# Fitting a nanobody to an acidic DUF4242 surface

How does a binder cover greasy side chains when charged ones lie right beside them? This site on a DUF4242 domain-containing protein from Actinomycetes mixes small and aliphatic residues with carboxylates, which are costly to bury without a polar partner.

The target: MPRFMDFHDHLQLPPEAIADIGAGARDGATDAYGVRQVELYHNPEGKVWCVLEAPDEDAVRKHHAALDVPCGHVHRVESLM

The starting nanobody: QVQLQESGGGLVQAGGSLRLSCAASGRTFSNYAVGWFRQAPGKEREFVATVNRSGSTTVYADFVKGRFTLSRDNAKNMVYLQMNSLKPEDTAVYYCGAARLMLRYEDPERYAYWGQGTQVTVSS

Backbone model:
């Protein structure tokens, strides 16, 4: 499954919604577009980094649209480890 | 909190149509994703359709695709489920539920608020 990474400068969601996204990621949930949250990082400034497995970039964009979260540049990535 | 009320149920012949409504009071409905579920006697509550907060994305259970259309009007705090080509198998109590995000939306436990339900009966 291809892996993608994206960045959110300001995730405008309440804390309980962010916690809910994290819970789904820990459970390994896959959405209707075949997208699975692999890693989800945040910092005290409210910035968020997502690592996702998905069939393609369009699926990643649909995943974000379904959550009403803006989607910027989406980068296909591969691990060097 | 959010109070939800379904309406528009009733008795209809197979092949007919109904439009269900889910009205919200007490809070702005636009802050919530909305899902429709149904429960026939002796069966588990099953997912029908869901729409995200903005109304931009809808997802349907396979058994209703092409027959049901889900939409929302955030200015009126309303969500509508247009049900066409109804079958006797669609007979159930239909519930609308509200959740903060359209996430794990097939699981009823994700929805914090529920209406009382509206009966849909489809005769052959």
């Amino acid at each position: 499954m291809p892996r993608f990474m994206d960045f959110h400068d300001h995730l405008q969601l309440p804390p309980e919604a962010i916690a809910d996204i994290g819970a789904g990621a820990r459970d390994g949930a896959t959405d209707a577009y075949g997208v699975r949250q692999v890693e989800l990082y945040h910092n005290p400034e409210g910035k968020v980094w997502c690592v996702l497995e998905a069939p393609d970039e369009d699926a990643v964009r649909k995943h974000h649209a379904a959550l009403d979260v803006p989607c910027g540049h989406v980068h296909r990535v591969e691990s060097l480890m | 909190q959010v109070q939800l009320q379904e309406s528009g149920g009733g008795l209809v012949q197979a092949g007919g149509s109904l439009r269900l409504s889910c009205a919200a009071s007490g809070r702005t409905f636009s802050n919530y994703a909305v899902g429709w579920f149904r429960q026939a006697p002796g069966k588990e509550r099953e997912f029908v359709a869901t729409v995200n907060r903005s109304g931009s994305t809808t997802v349907y259970a396979d058994f209703v695709k092409g027959r049901f259309t889900l939409s929302r009007d955030n200015a009126k705090n309303m969500v509508y489920l247009q049900m066409n080509s109804l079958k006797p198998e669609d007979t159930a109590v239909y519930y609308c539920g509200a959740a903060r995000l359209m996430l794990r939306y097939e699981d009823p436990e994700r929805y914090a608020y529920w209406g009382q339900g509206t009966q849909v009966t489809v005769s052959s």

Structures and outcomes here are all computed, with each verdict on binding drawn from a predicted score for the interface and none from measurement. Numbering runs sequentially along each chain, without an antibody scheme.

Initially, the nanobody's CDR2 loop gathers around target Ala66 and Asp68. In CDR3, Leu101 and Leu103 lean on target Ile21, while Arg104 and Arg110 pair with target Asp20. Each variant makes substitutions in the nanobody and is compared with the reference, the best design so far.

## 1. Positions 102 and 104

Problem: What do Met102→Phe and Arg104→Leu do in CDR3?

Solution: They are predicted to strengthen binding, making this the reference. Met102 only grazed the target, whereas Phe102 lies against target Glu16 and Ala17 and hydrogen-bonds through its backbone to Asp20. Position 104 trades its salt bridge for packing on target Ala66 and a backbone-to-backbone hydrogen bond with Ala32. The pose shifts, bringing binder Ser56 to target Asp68 and binder Val59 to target Tyr33, so neither substitution earns sole credit.

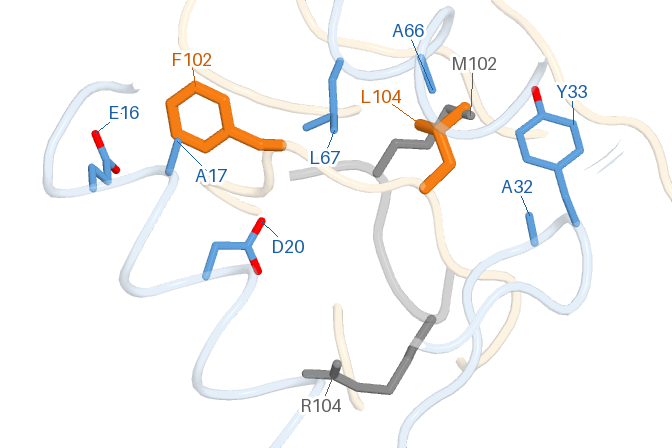
Arg104→Leu and Met102→Phe near target Glu16, Asp20, Ala32 and Ala66, with the old binder overlaid on the new pose, old side chains gray, new ones orange and target residues blue. Only one of the repeated predictions is pictured each time, with dashes for its possible hydrogen bonds; the description keeps to bonds found in a majority of the models.

## 2. Positions 102 and 104 again

Problem: How do Phe102→Leu and Leu104→Tyr compare?

Solution: The modelled interaction gets weaker. Leu102 gives up the ring's contacts and merely brushes target Ala66. Tyr104 lands on target Gly24 and Ala29 in a shifted pose, without the Ala32 backbone bond. CDR2 recovers some hydrogen bonds, apparently too little compensation.

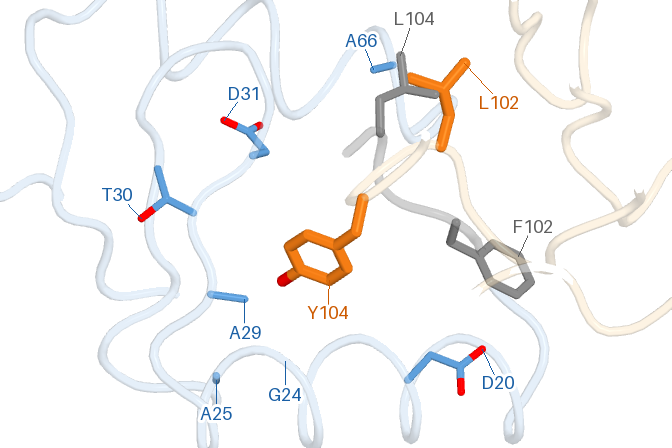
Leu104→Tyr and Phe102→Leu with target Asp20, Gly24, Ala29 and Ala66.

## 3. Positions 53 and 110

Problem: What follows from Arg53→Tyr in CDR2 and Arg110→Tyr in CDR3?

Solution: This variant is inferior by the score. Previously almost unengaged, position 53 now hydrogen-bonds to target Asp68. Position 110, however, exchanges a salt bridge with target Asp27 for contact with Ala29, and binder residues 102 and 103 lose their backbone bonds to target Asp20. Those polar losses may outweigh the gain.

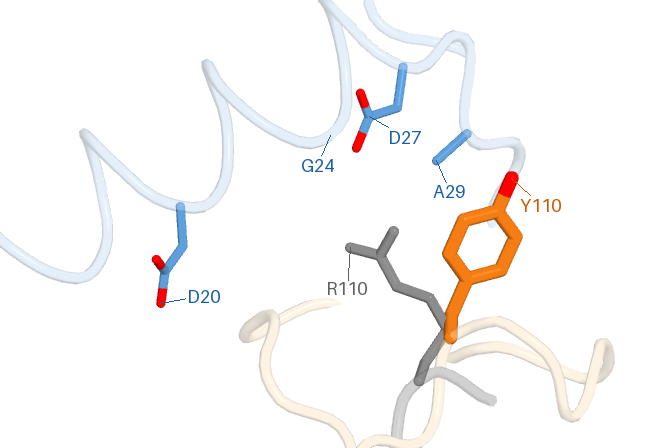
Arg110→Tyr beside target Asp27 and Ala29.

## 4. Positions 56 and 105

Problem: What happens with Ser56→Val in CDR2 and Tyr105→Lys in CDR3?

Solution: Predicted binding weakens sharply, and no reliable complex emerges. Valine lacks the hydroxyl that Ser56 offered target Asp68, and lysine lacks the ring that Tyr105 laid across target Thr30 and Asp31. Either loss could be responsible.

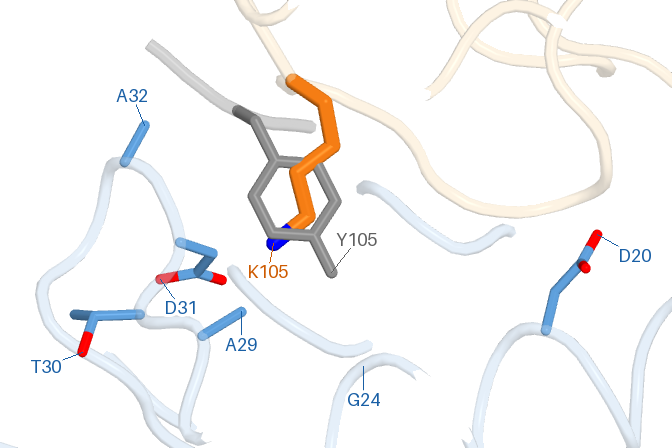
Tyr105→Lys near target Thr30, Asp31 and Ala32.

## 5. Positions 52 and 104

Problem: How does Asn52→Ser in CDR2 fare with Leu104→Pro?

Solution: The pair is far inferior by the score, with an uncertain pose. Asn52 reached the backbone of target Ala66, which a shorter serine might miss. Proline has no amide hydrogen and restricts the chain, so it could disrupt the backbone pairing of Leu104 with target Ala32.

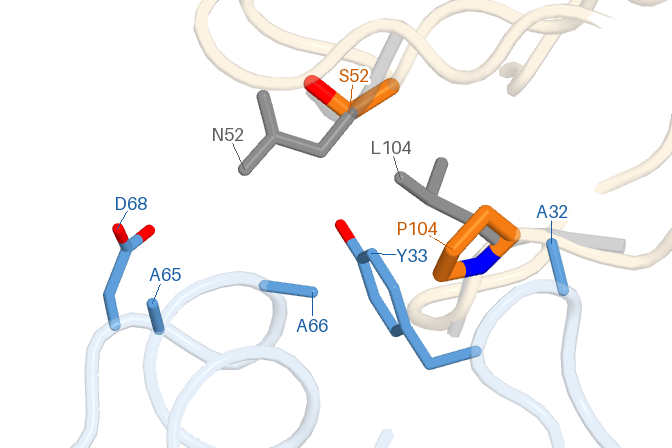
Leu104→Pro and Asn52→Ser around target Ala32, Ala66 and Asp68.

## 6. Position 101

Problem: What does Leu101→Thr change in CDR3?

Solution: The modelled interaction gets stronger, and Thr101 joins the reference. Leucine scarcely reached target Asp20, while threonine rests against it. Binder Phe102 gains target Pro14, though binder Leu103 leaves target Ile21. A compact, partly polar residue may sit more comfortably beside the carboxylate.

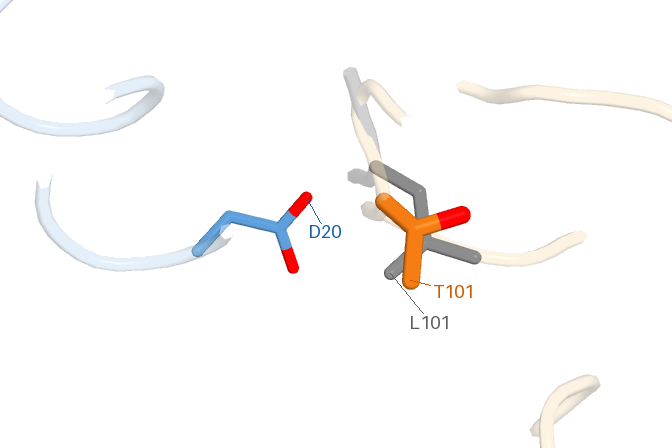
Leu101→Thr next to target Asp20.

## 7. Position 106

Problem: What is the effect of Glu106→Pro in CDR3?

Solution: It is predicted to weaken binding. Both residues rest on target Ala32, so the contacts do not explain the drop. Proline may constrain the loop unfavorably.

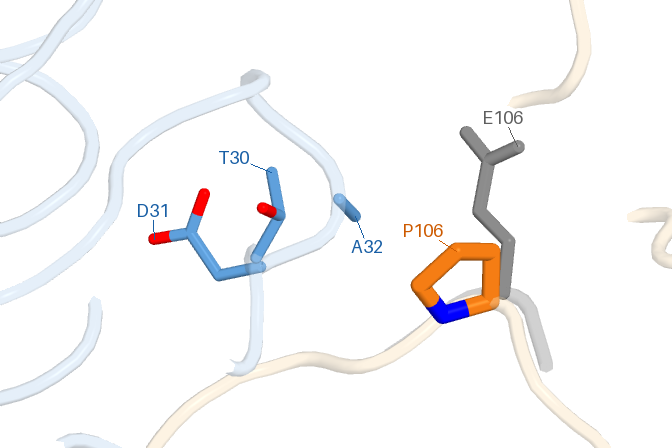
Glu106→Pro near target Thr30, Asp31 and Ala32.

## 8. Position 103

Problem: Does the shift in branching from Leu103→Ile matter in CDR3?

Solution: Predicted binding is about level, and leucine stays. Isoleucine keeps target Leu67, exchanges His63 for Asp31 and adds a backbone bond to Asp20. Either aliphatic shape seems to fit.

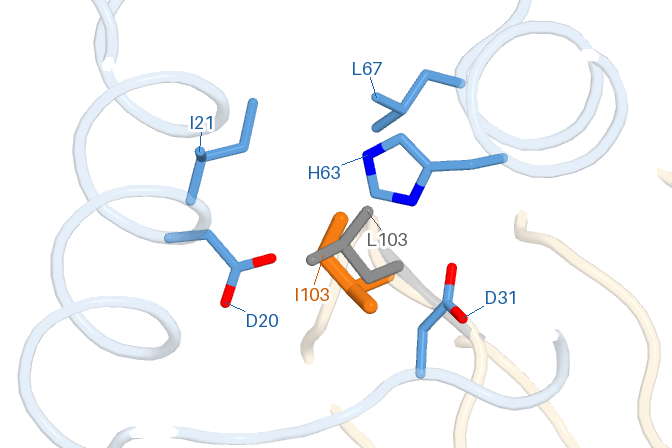
Leu103→Ile among target Asp20, Asp31, His63 and Leu67.

## 9. Position 102

Problem: What does the larger ring of Phe102→Trp do?

Solution: The score hardly moves, so phenylalanine remains. Tryptophan covers the same target residues, Pro14, Glu16, Ala17 and Asp20, and keeps the backbone bond. One ring appears sufficient for this patch.

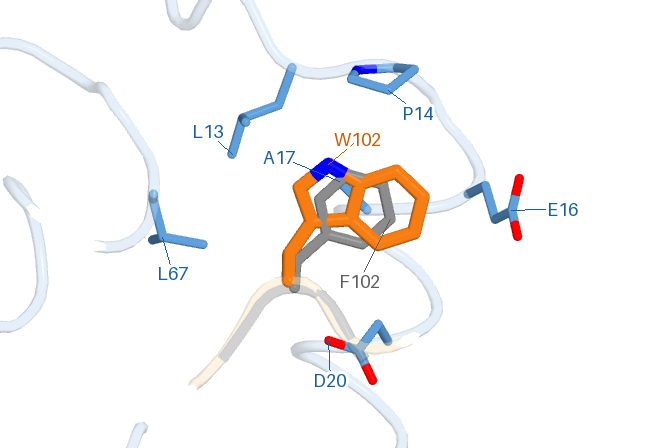
Phe102→Trp beside target Pro14, Glu16, Ala17 and Asp20.

## 10. Positions 52 and 103

Problem: What comes of combining Asn52→Ser with Leu103→Phe?

Solution: The modelled interaction gets much weaker, with no dependable placement. Phenylalanine may crowd the space Leu103 occupied against target His63 and Leu67. Serine again puts the bond to target Ala66 at risk, but without a single substitution its share is unknown.

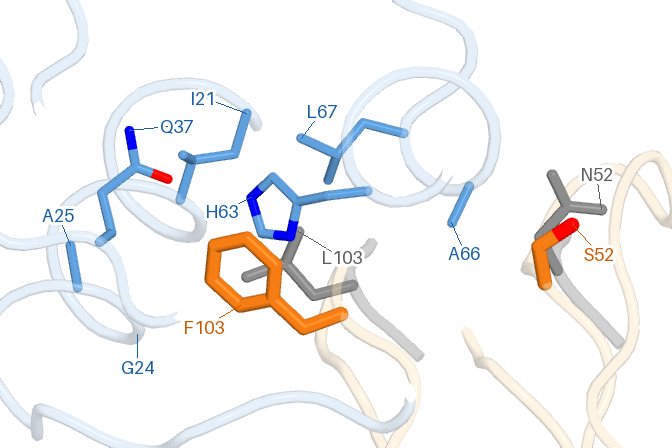
Leu103→Phe and Asn52→Ser near target Ile21, His63, Ala66 and Leu67.

## 11. Positions 54 and 110

Problem: How do Ser54→Leu in CDR2 and Arg110→Met play out?

Solution: They are predicted to weaken binding greatly. Leu54 presses against target Asp68 where serine made a hydrogen bond, plausibly shielding a charge without satisfying it. Met110 settles on target Ala29, which arginine only skimmed in this reference, and removes a positive charge near Asp27. Binder Phe102 also loses its backbone bond.

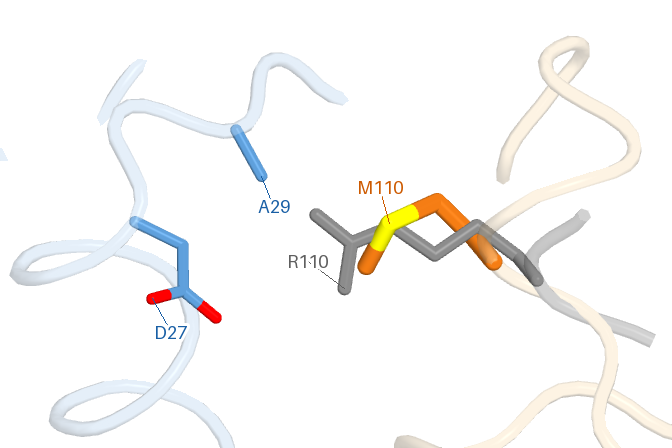
Arg110→Met with target Asp27 and Ala29.

## 12. Positions 59 and 102

Problem: Where do Val59→Ile in CDR2 and Phe102→Asp lead?

Solution: The variant is far inferior by the score and cannot be placed with confidence. Aspartate replaces a well-packed ring with a negative charge near target Glu16 and Asp20, making repulsion a likely cause. Extra bulk where Val59 met target Ala32 and Tyr33 could also contribute.

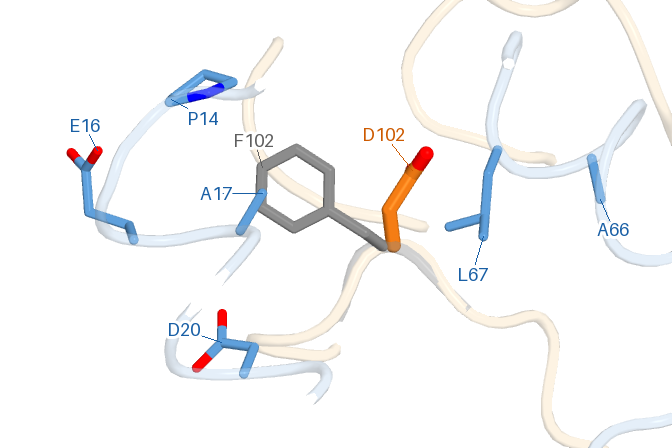
Phe102→Asp near target Pro14, Glu16, Ala17 and Asp20.

## 13. Position 106 again

Problem: What does the charge reversal Glu106→Arg do?

Solution: It is superior by the score and becomes the reference. Arginine keeps glutamate's contact with target Ala32 and adds a hydrogen bond to that residue's backbone. Binder Leu103 also regains target Ile21. Positive charge probably suits this acidic surface, although Arg106 forms no salt bridge.

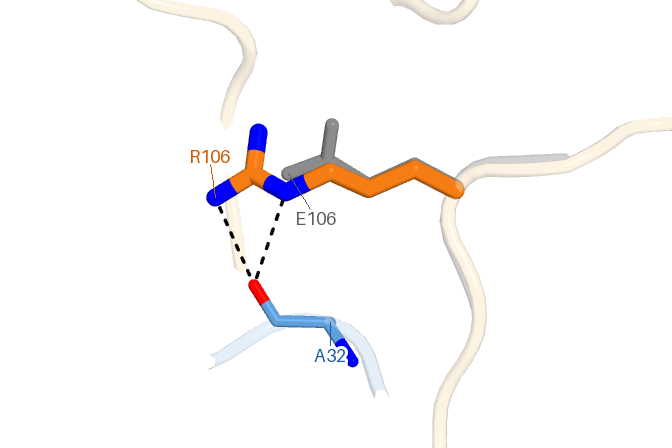
Glu106→Arg beside target Ala32.

## 14. Position 54

Problem: How does Ser54→Arg compare?

Solution: Predicted binding is essentially unchanged, and serine is kept. Arginine replaces the hydrogen bond to target Asp68 with a salt bridge and packing, while binder Leu103 loses target His63. Either polar partner seems to satisfy the carboxylate.

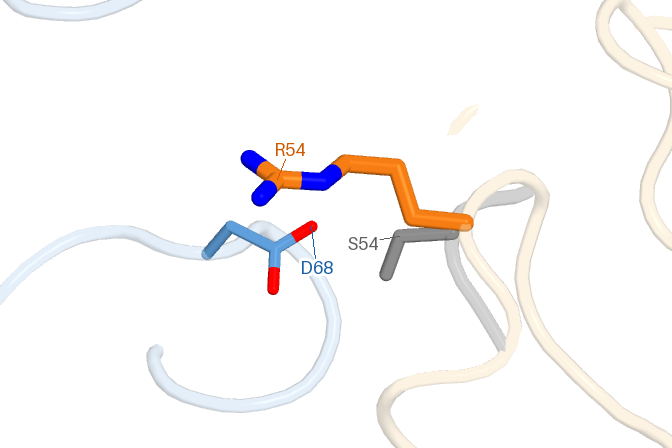
Ser54→Arg next to target Asp68.

## 15. Position 105

Problem: What happens with Tyr105→Gln?

Solution: The modelled interaction gets far weaker. Tyrosine lay across target Thr30 and Asp31, which glutamine hardly reaches. This single change suggests that the broad ring matters, and that its loss could also explain variant 4.

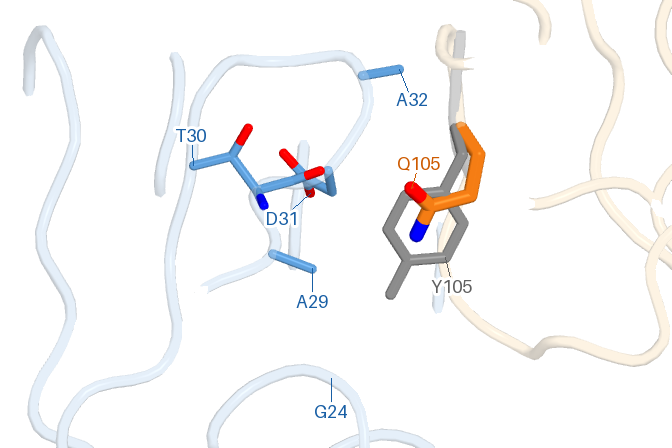
Tyr105→Gln near target Thr30, Asp31 and Ala32.

## 16. Positions 101 and 104

Problem: What results from Thr101→Arg with Leu104→Phe?

Solution: Predicted binding falls steeply, leaving no trustworthy pose. Both side chains grow, one where threonine met target Asp20 and the other where leucine met target Ala32 and Ala66. Crowding is plausible, but the two effects cannot be separated.

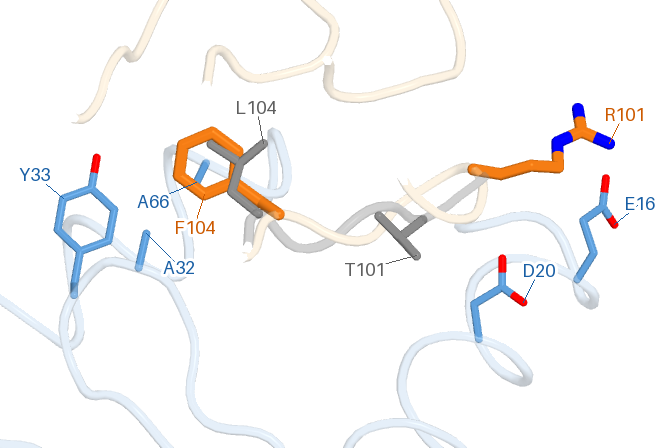
Leu104→Phe and Thr101→Arg around target Asp20, Ala32 and Ala66.

## 17. Position 101 again

Problem: How does another small polar residue, Thr101→Asn, behave?

Solution: It is predicted to weaken binding markedly. Asparagine only brushes target Asp20 and Gly24, and the pose shifts. Binder Phe102 loses target Pro14 and Glu16, and binder Leu103 loses target Ile21. Polarity alone seems insufficient, so threonine's branched shape may be what seats the loop.

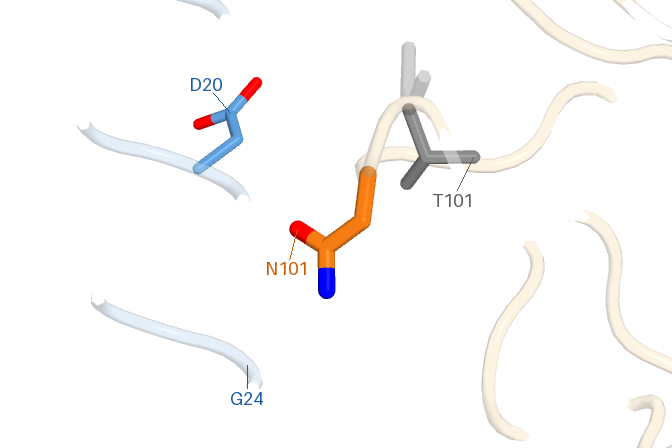
Thr101→Asn with target Asp20 and Gly24.

## What this target wants

The best design is variant 13, which carries Leu101→Thr, Met102→Phe, Arg104→Leu and Glu106→Arg. It is far superior to the start by the score, with a confidently predicted interface.

Its sequence: QVQLQESGGGLVQAGGSLRLSCAASGRTFSNYAVGWFRQAPGKEREFVATVNRSGSTTVYADFVKGRFTLSRDNAKNMVYLQMNSLKPEDTAVYYCGAARTFLLYRDPERYAYWGQGTQVTVSS

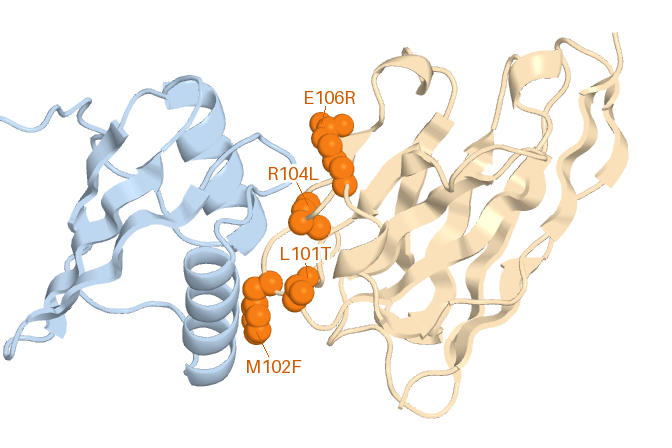
The final complex, with the target pale blue, the binder pale orange and side chains that differ from the start as orange spheres.

The predictions favor a closely fitted CDR3. That means threonine at 101 against target Asp20, phenylalanine or tryptophan at 102 over target Pro14 to Asp20, and leucine or isoleucine at 103 against target Leu67. Binder Leu104, Tyr105 and Arg106 engage the target's Thr30 to Ala32 loop through ring packing and hydrogen bonds to its backbone, while binder Arg110 pairs with target Asp27.

In CDR2, they favor polar partners for target Asp68: serine or arginine at 54, and serine at 56. Binder Asn52 and Thr57 hold target Ala66, and binder Val59 meets target Tyr33, although none of these is tested alone.

The clearest things to avoid are asparagine at 101, losing the ring at 105 and proline at 106. With less certainty, since the evidence comes from paired substitutions, the predictions also disfavor an acid at 102, proline or aromatics at 104, and greasy replacements for the residues facing the target's carboxylates.